# Designing an antibody Fv against the pseudopilin GspG

The target was the type II secretion system major pseudopilin GspG from Roseimicrobium sp. ORNL1.

Target sequence: MGGVIFVGGSFFTSSIMGKKKESFGEVAQQVLASDKQVFATALDAYRYTAGSYPTTEQGLEALTEKPTTDPVPSRWYPYLPMLPKDPWNQPYKYRYPAVKSKKEYDVYSVGEDGVDGTADDVGNW

Starting Fv, each chain numbered sequentially: VH: QVQLVQSGAEVKKPGSSVKVSCEASGVNFDESDFSWVRQAPGQGLEWMGGIIVIFDKTNYAQKFQGRVTITADGLTSTVYMELSRLRSEDTAVYFCARANYRSYYNNYALAIWGQGTMVTVSA VL: DIQMTQSPSSLSASVGDRVTITCRASQSVSRYLNWYQQKPGKAPSLLIFSASILQSGVPSRFSGSGSGTDFTLTISSLQPEDFATYYCQQNYGYPYTFGQGTKVEIK

Predicted structure:
Amino acid sequence: MGGVIFVGGSFFTSSIMGKKKESFGEVAQQVLASDKQVFATALDAYRYTAGSYPTTEQGLEALTEKPTTDPVPSRWYPYLPMLPKDPWNQPYKYRYPAVKSKKEYDVYSVGEDGVDGTADDVGNW
Amino acid sequence: QVQLVQSGAEVKKPGSSVKVSCEASGVNFDESDFSWVRQAPGQGLEWMGGIIVIFDKTNYAQKFQGRVTITADGLTSTVYMELSRLRSEDTAVYFCARANYRSYYNNYALAIWGQGTMVTVSA
Amino acid sequence: DIQMTQSPSSLSASVGDRVTITCRASQSVSRYLNWYQQKPGKAPSLLIFSASILQSGVPSRFSGSGSGTDFTLTISSLQPEDFATYYCQQNYGYPYTFGQGTKVEIK
Repeated sequence: MGGVIFVGGSFFTSSIMGKKKESFGEVAQQVLASDKQVFATALDAYRYTAGSYPTTEQGLEALTEKPTTDPVPSRWYPYLPMLPKDPWNQPYKYRYPAVKSKKEYDVYSVGEDGVDGTADDVGNW
Repeated sequence: QVQLVQSGAEVKKPGSSVKVSCEASGVNFDESDFSWVRQAPGQGLEWMGGIIVIFDKTNYAQKFQGRVTITADGLTSTVYMELSRLRSEDTAVYFCARANYRSYYNNYALAIWGQGTMVTVSA
Repeated sequence: DIQMTQSPSSLSASVGDRVTITCRASQSVSRYLNWYQQKPGKAPSLLIFSASILQSGVPSRFSGSGSGTDFTLTISSLQPEDFATYYCQQNYGYPYTFGQGTKVEIK
């Protein structure tokens, strides 16, 4: 069970693996929390200037490129320089109106398993 | 200042396996997102798979699922790609390439490439 | 999988020409579209990421445009060192597929 323990990318023993797994879990949660705030701020700015949140079809992409589908905003600017991906390099999902959150929209990561609609989806709920 | 140095060329028989190494220097290994990309003679680039080092998380193209294994060793700052049950169609140059994990700059693009490793599969 | 289709597969051009290469994705990849240059016997090198952003050290004659499904790489005035094969690649979602390549040859 023993082995060289490396903080970062290598995992060798169950006791150290447990600590490292929790540390990676904390990093992932910090990234998710930071990204949620980034999207909330950008979406609020979009609504303020465009008059509504982006449609599900327009998506989070509306925060970086002016939408070409209706309703096309008369006032628009890039709210983000680029869209972050979640900790596992998956694009965040967006829907409007919301299905799960107490806000008007849902923004979420599908989690480590990469499957939408599972228990490990993590959103603004 | 980031450099990826790959292991040397290999000649293999059909049915065997090959393991190619890719040693990274001048980079924070844990903040790396590595990909393996191959190129058959006269053909285009084909993405095989990758690893997000900090989570030890691999993703493979379906074509290679079950035959390819990508691993990382943080002690040596080396990424490995092993391809099993080789056949003549696997004759190619195999490249490792690196993106910064969650770097605002380069936005996950493969900015640094190894020199390539020729793998020849012949009877 | 997201299929990436480049056009043309090859072209011949003279030094000084304006060259345009297109890349089409089978579904939206947002701005997650990169361009690479590969010279014979060499590894690819990154030219453009996020559809339009030049990698450090890349000459300003290279430019990229597009979002969603349709993307363009432009070389405004072709130079002798630009004769190479060019690949687009989406990194929106795994697997990170490449286009089939566009070979640019001297006329």

All structures and effects described here are a structural model's predictions, unverified by experiment.

## CDR-H2 and the light-chain loops

Design 1, VH p.Phe55Asp + VL p.Arg31Lys, sharply reduced predicted binding. VH Phe55 had rested against target Phe24, Ala28 and Pro87, and VL Arg31 had formed a salt bridge with target Glu65. A carboxylate suits such a nonpolar patch poorly, but the model could not place the variant reliably, and neither mutation was isolated.

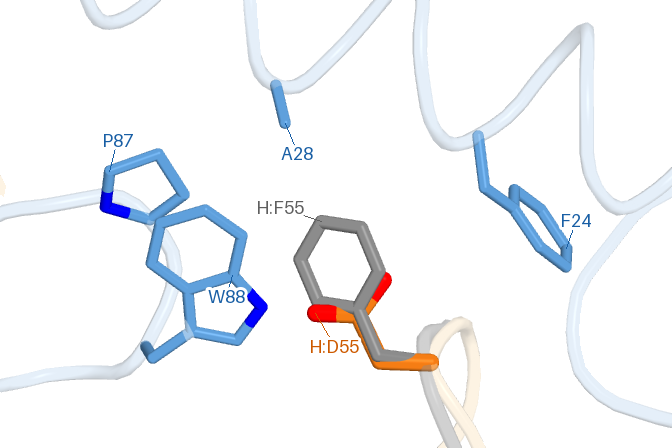
VH p.Phe55Asp overlaid on the earlier pose near Phe24, Ala28 and Pro87, with the old side chain gray, the new orange and target residues blue. Only one of the repeated predictions is pictured each time, with dashes for its possible hydrogen bonds; the text follows the consensus of the predictions, so the two can differ.

Design 2, VL p.Arg31Phe + p.Tyr96His, was also much less likely to bind, by the model, and its pose was uncertain. Phenylalanine cannot pair with the charge of target Glu65, and the shorter histidine may have missed the hydrogen bond VL Tyr96 made to target Lys85.

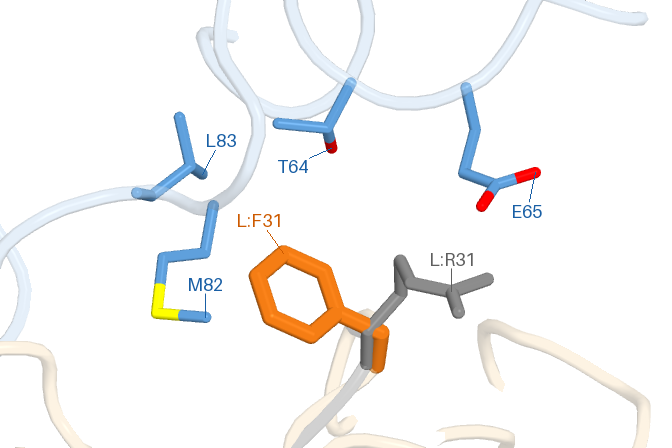
VL p.Arg31Phe overlaid on the earlier pose near target Thr64 and Glu65.

## CDR-H3 and neighbouring loops

With VH p.Tyr104Arg + VL p.Asn91Asp, predicted binding improved, and design 3 became the working design. VH Arg104 gave up the tyrosine's contact with target Pro81, while VL Asp91 kept the backbone hydrogen bond to target Lys85, whose positive charge it may have complemented. The pose shifted: VL Arg31 bonded to target Thr64, VL Phe49 reached target Met82, and VL Tyr32 lost its bond to the target Leu83 backbone. Neither mutation could be credited alone.

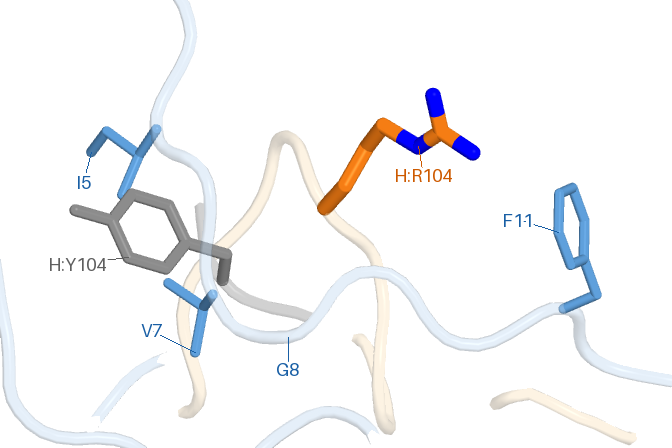
VH p.Tyr104Arg, with the old binder overlaid on the new pose, near target Ile5, Val7 and Phe11.

Design 4 added VH p.Ser103Thr and reduced predicted binding. The serine had no stable target contact, and threonine only grazed target Gly9. The Fv moved, pulling VL Ser30 off target Glu61, so the branched side chain may have disturbed the loop's shape.

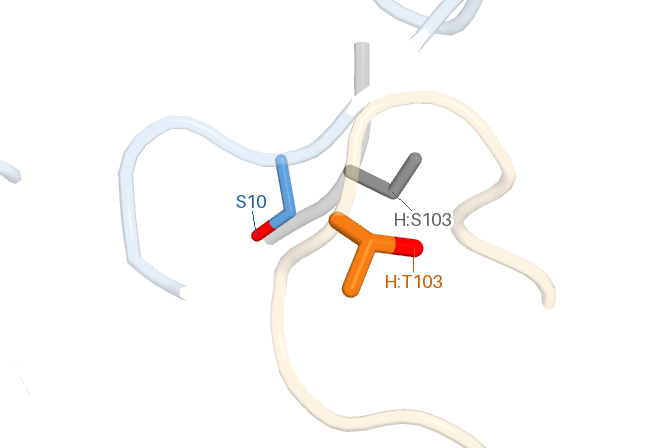
VH p.Ser103Thr beside target Ser10.

VH p.Tyr101Arg + p.Arg102Lys made design 5 less likely to bind, by the model. VH Arg101 preserved the hydrogen bond to the target Pro87 backbone but not the ring's packing against that proline. VH Lys102 lost a faint contact with target Val31, and VH Ile52 left target Asn89.

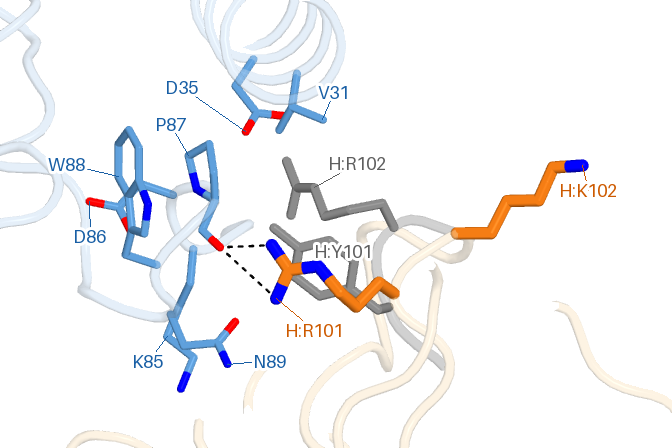
VH p.Tyr101Arg + p.Arg102Lys near target Val31, Asp35 and Pro87.

For design 6, VH p.Glu31Val + VL p.Ser50Val, predicted binding fell steeply, leaving no dependable pose. VH Glu31 had no lasting target contact and VL Ser50 only brushed target Met82, so the contacts did not explain the drop.

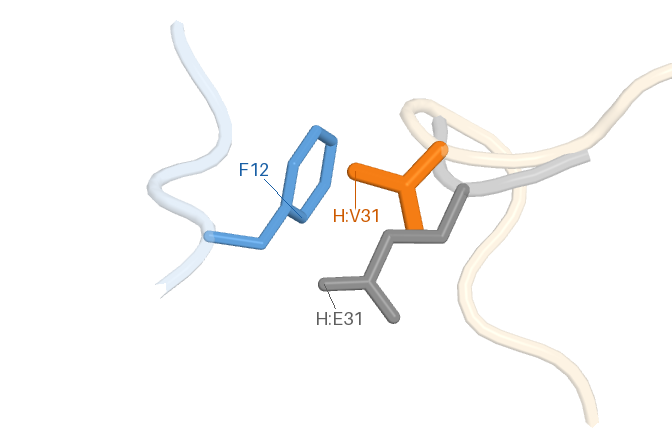
VH p.Glu31Val overlaid on the earlier pose near target Phe12.

## The target's Phe24 patch

Design 7, VH p.Ile54Ser + p.Arg102Met, greatly reduced predicted binding and could not be positioned with confidence. VH Ile54 had lain against target Val27, a nonpolar contact that a small, polar serine would struggle to replace. VH Arg102 had only skimmed target Val31, though losing its charge may also have mattered.

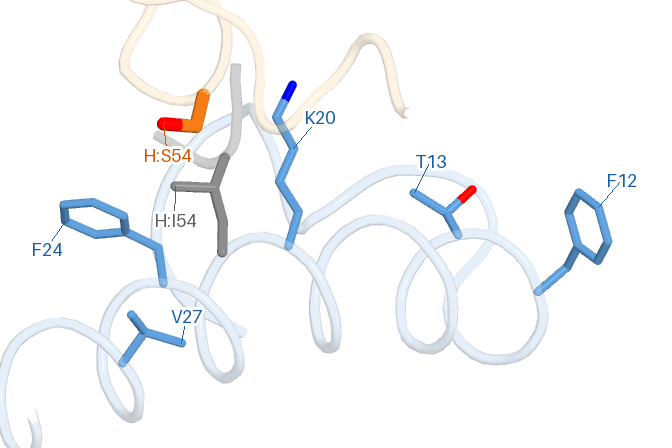
VH p.Ile54Ser near target Phe24 and Val27.

VH p.Phe55Tyr + VL p.Arg31Lys left design 8 far less likely to bind, by the model. VH Tyr55 kept target Phe24 but traded Pro87 for Val27, and VL Lys31 retained only the salt bridge to target Glu65. In the shifted pose, VH Asp33 and Tyr101 lost their hydrogen bonds to target Asn89 and Pro87. Since design 1 shared the lysine, the two positions' effects remained entangled.

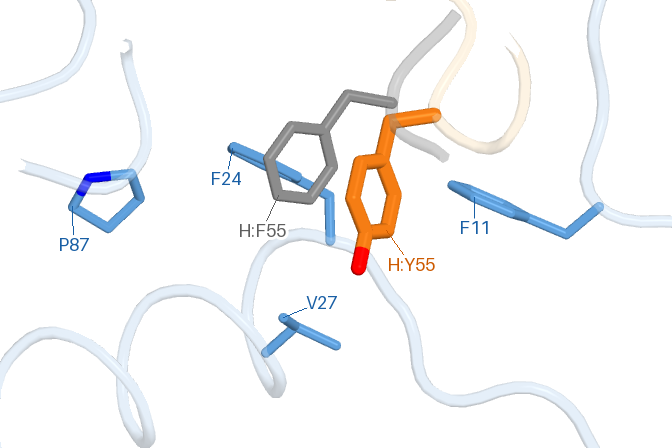
VH p.Phe55Tyr near target Phe24, Val27 and Pro87.

## The target's Pro81–Met82 loop and the CDR-H3 base

Predicted binding was reduced by VL p.Ile53Ser in design 9. This CDR-L2 isoleucine had covered target Pro81 and Met82, whereas serine held neither, suggesting a need for nonpolar bulk. The pose changed, and a new salt bridge from VH Arg104 to target Asp35 did not compensate.

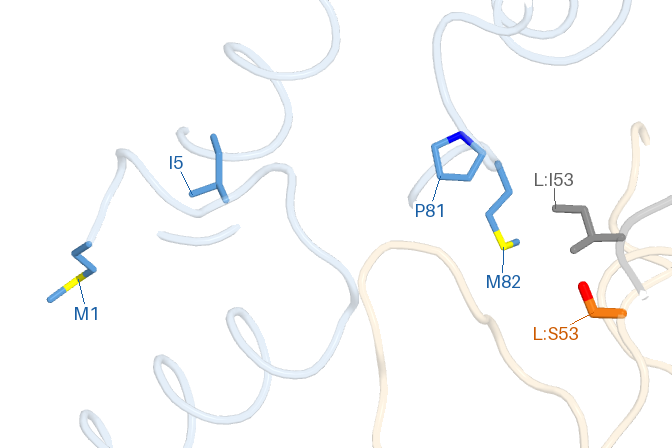
VL p.Ile53Ser beside target Pro81 and Met82.

Design 10, VH p.Leu110Met, improved predicted binding and became the working design. Neither residue consistently touched the target, and the VH Ile54 contact with target Val27 and the VL Arg31 bond to target Thr64 both disappeared. The contacts offered no explanation, though methionine may have supported the base of CDR-H3 better.

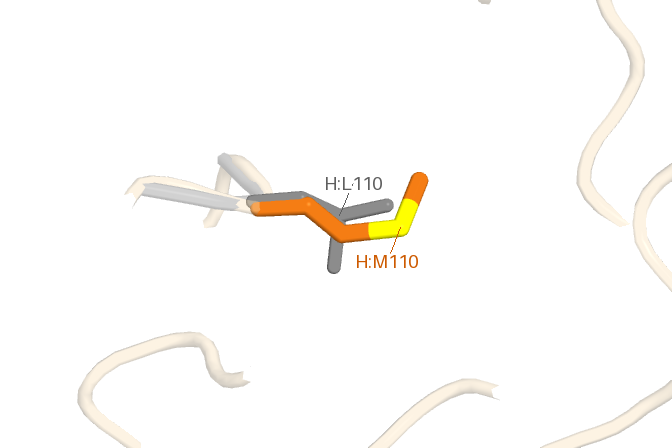
VH p.Leu110Met, with no target residue close enough to draw.

VH p.Arg104Lys, design 11, was less likely to bind, by the model. The arginine had by now settled against target Val38, and lysine lost that contact, although VH Asn106 gained one with target Met82. With charge conserved, arginine's reach or flat guanidinium group probably made the difference.

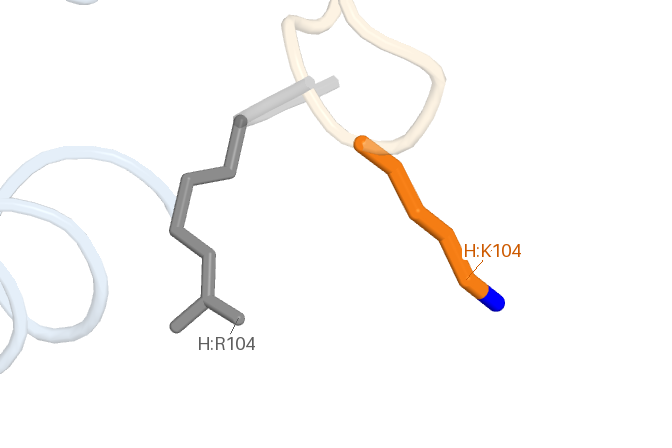
VH p.Arg104Lys, with the old binder overlaid on the new pose and no target residue close enough to draw.

In design 12, VH p.Tyr105Leu lowered predicted binding. The tyrosine had leaned on target Pro81, but leucine found no stable partner, and VL Phe49 came away from target Met82. Aromatic rings stack well on proline, so hydrophobicity alone was apparently insufficient.

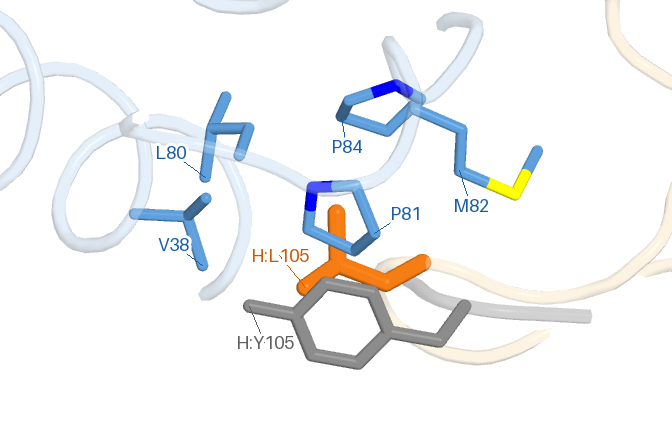
VH p.Tyr105Leu near target Val38, Pro81 and Met82.

## Around target Glu65, Lys85 and Asn89

Design 13 combined VH p.Asp33Glu + p.Ser103Thr, and predicted binding dropped sharply. VH Glu33 still hydrogen-bonded to target Asn89 and VH Thr103 made no lasting contact, but the Fv shifted and VL Tyr32 lost its bond to the target Pro84 backbone. The threonine had already hurt on its own, and the longer acid may have added to the displacement.

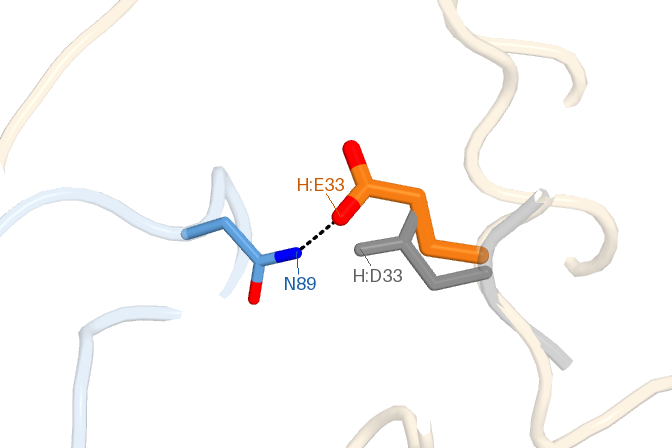
VH p.Asp33Glu near target Asn89, with the old binder overlaid on the new pose.

The model rated design 14, VH p.Tyr101Ala + VL p.Tyr32His, much less likely to bind. VH Ala101 lost both the packing and the hydrogen bond at target Pro87. VL Tyr32 had touched target Leu83, Lys85 and Pro91 and bonded to the Pro84 backbone, whereas histidine reached only Met82 in an altered pose. Either loss could have been costly.

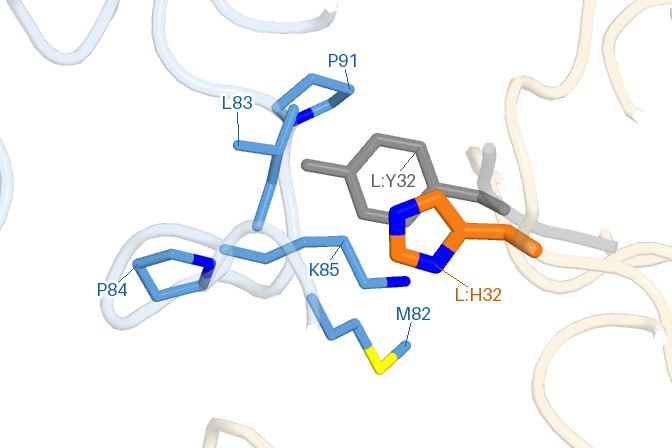
VL p.Tyr32His near target Met82, Lys85 and Pro91.

VL p.Arg31Pro reduced predicted binding in design 15. The packing and salt bridge with target Glu65 gave way to a contact with target Leu83 as the pose moved. This single mutation supported the value of arginine here, although proline may also have constrained the CDR-L1 backbone.

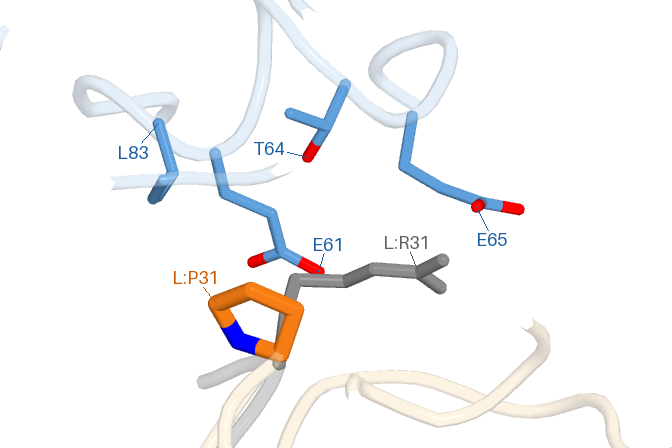
VL p.Arg31Pro near target Glu65 and Leu83.

Design 16, VH p.Asn28Asp + p.Tyr108Thr, was more likely to bind, by the model, and became the working design. VH position 28 had no stable target contact before or after. VH Tyr108 had spanned target Met82, Pro84 and Lys85, while threonine hydrogen-bonded to Lys85 and nestled against it and Asn89.

In the new pose, VH Tyr105 took over target Met82 and Pro84, and VH Asn106 paired backbone to backbone with target Lys85. VH Tyr101 left target Pro87, and VL Tyr32 lost its bond to target Pro84. The smaller threonine plausibly let CDR-H3 fit more closely, though it was not tested alone.

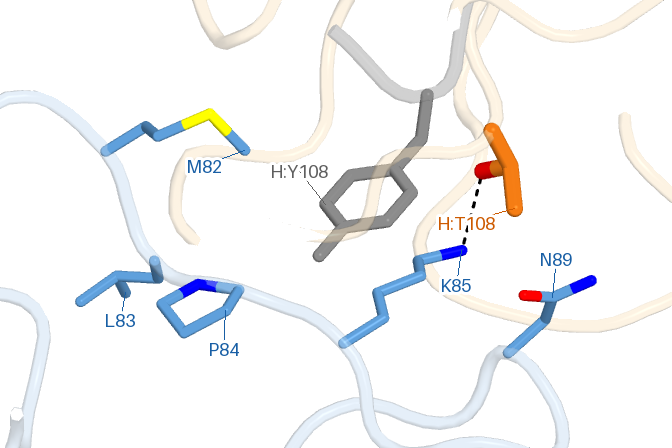
VH p.Tyr108Thr near target Met82, Lys85 and Asn89.

With VH p.Asn107Leu + VL p.Tyr32Ala, design 17 showed greatly reduced predicted binding. VH position 107 lost target Met82, and VL position 32 lost target Lys85 and Pro91. The pose shifted and the backbone pairing of VH Asn106 broke, suggesting that one or both original residues helped seat the loops.

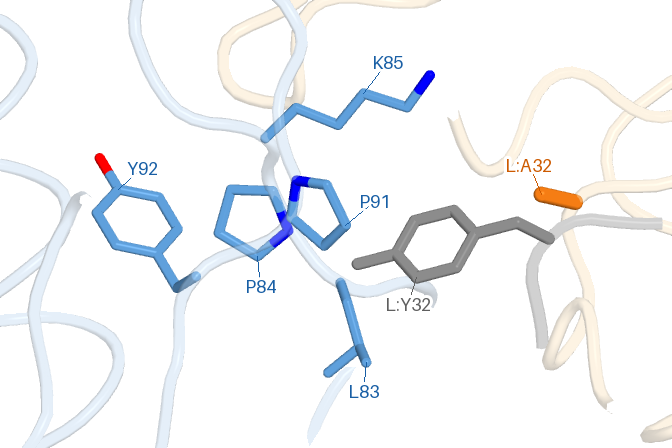
VL p.Tyr32Ala near target Lys85 and Pro91.

## What GspG wants from a binder

Design 16 was the best overall, with a confidently modelled interface and predicted binding far better than at the start. It carried VH p.Asn28Asp + p.Tyr104Arg + p.Tyr108Thr + p.Leu110Met and VL p.Asn91Asp.

Final Fv: VH: QVQLVQSGAEVKKPGSSVKVSCEASGVDFDESDFSWVRQAPGQGLEWMGGIIVIFDKTNYAQKFQGRVTITADGLTSTVYMELSRLRSEDTAVYFCARANYRSRYNNTAMAIWGQGTMVTVSA VL: DIQMTQSPSSLSASVGDRVTITCRASQSVSRYLNWYQQKPGKAPSLLIFSASILQSGVPSRFSGSGSGTDFTLTISSLQPEDFATYYCQQDYGYPYTFGQGTKVEIK

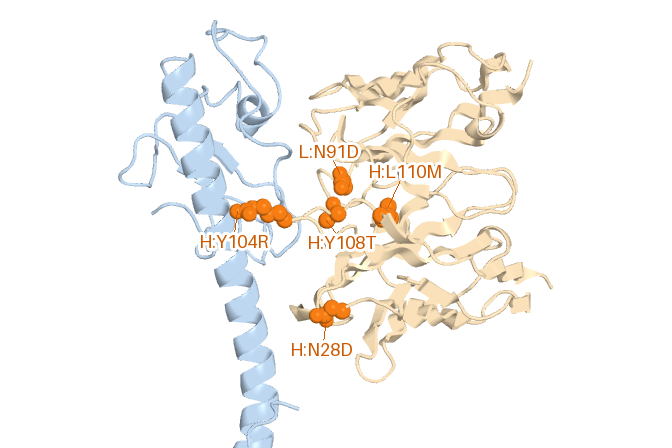
The final complex, with the target pale blue, the binder pale orange and side chains that differ from the start as orange spheres.

The predictions favored a polar core around the target's Lys85–Asn89 loop. VH Asn106, VH Thr108 and VL Asp91 hydrogen-bonded to target Lys85, and VH Asp33 and Asn106 to target Asn89.

Around that core, they favored nonpolar and aromatic cover: VH Ile52, Ile54 and Phe55 over the target's Phe24, Ala28, Pro87 and Trp88; VH Tyr105 on target Val38, Pro81, Met82 and Pro84; VL Ile53 and VH Asn107 against target Met82; and VL Tyr32 and Tyr92 on target Pro91. At the acidic edge, VL Ser30 met target Glu61 and VL Arg31 engaged target Thr64 and Glu65.

Away from steady contacts, the model preferred methionine to leucine at VH 110 and serine to threonine at VH 103. Other single mutations argued against shrinking VL Ile53, removing the VH Tyr105 ring, or putting lysine at VH 104 or proline at VL 31. Paired mutations suggested, less firmly, also leaving VH Ile54, VH Phe55 and VL Tyr32 alone.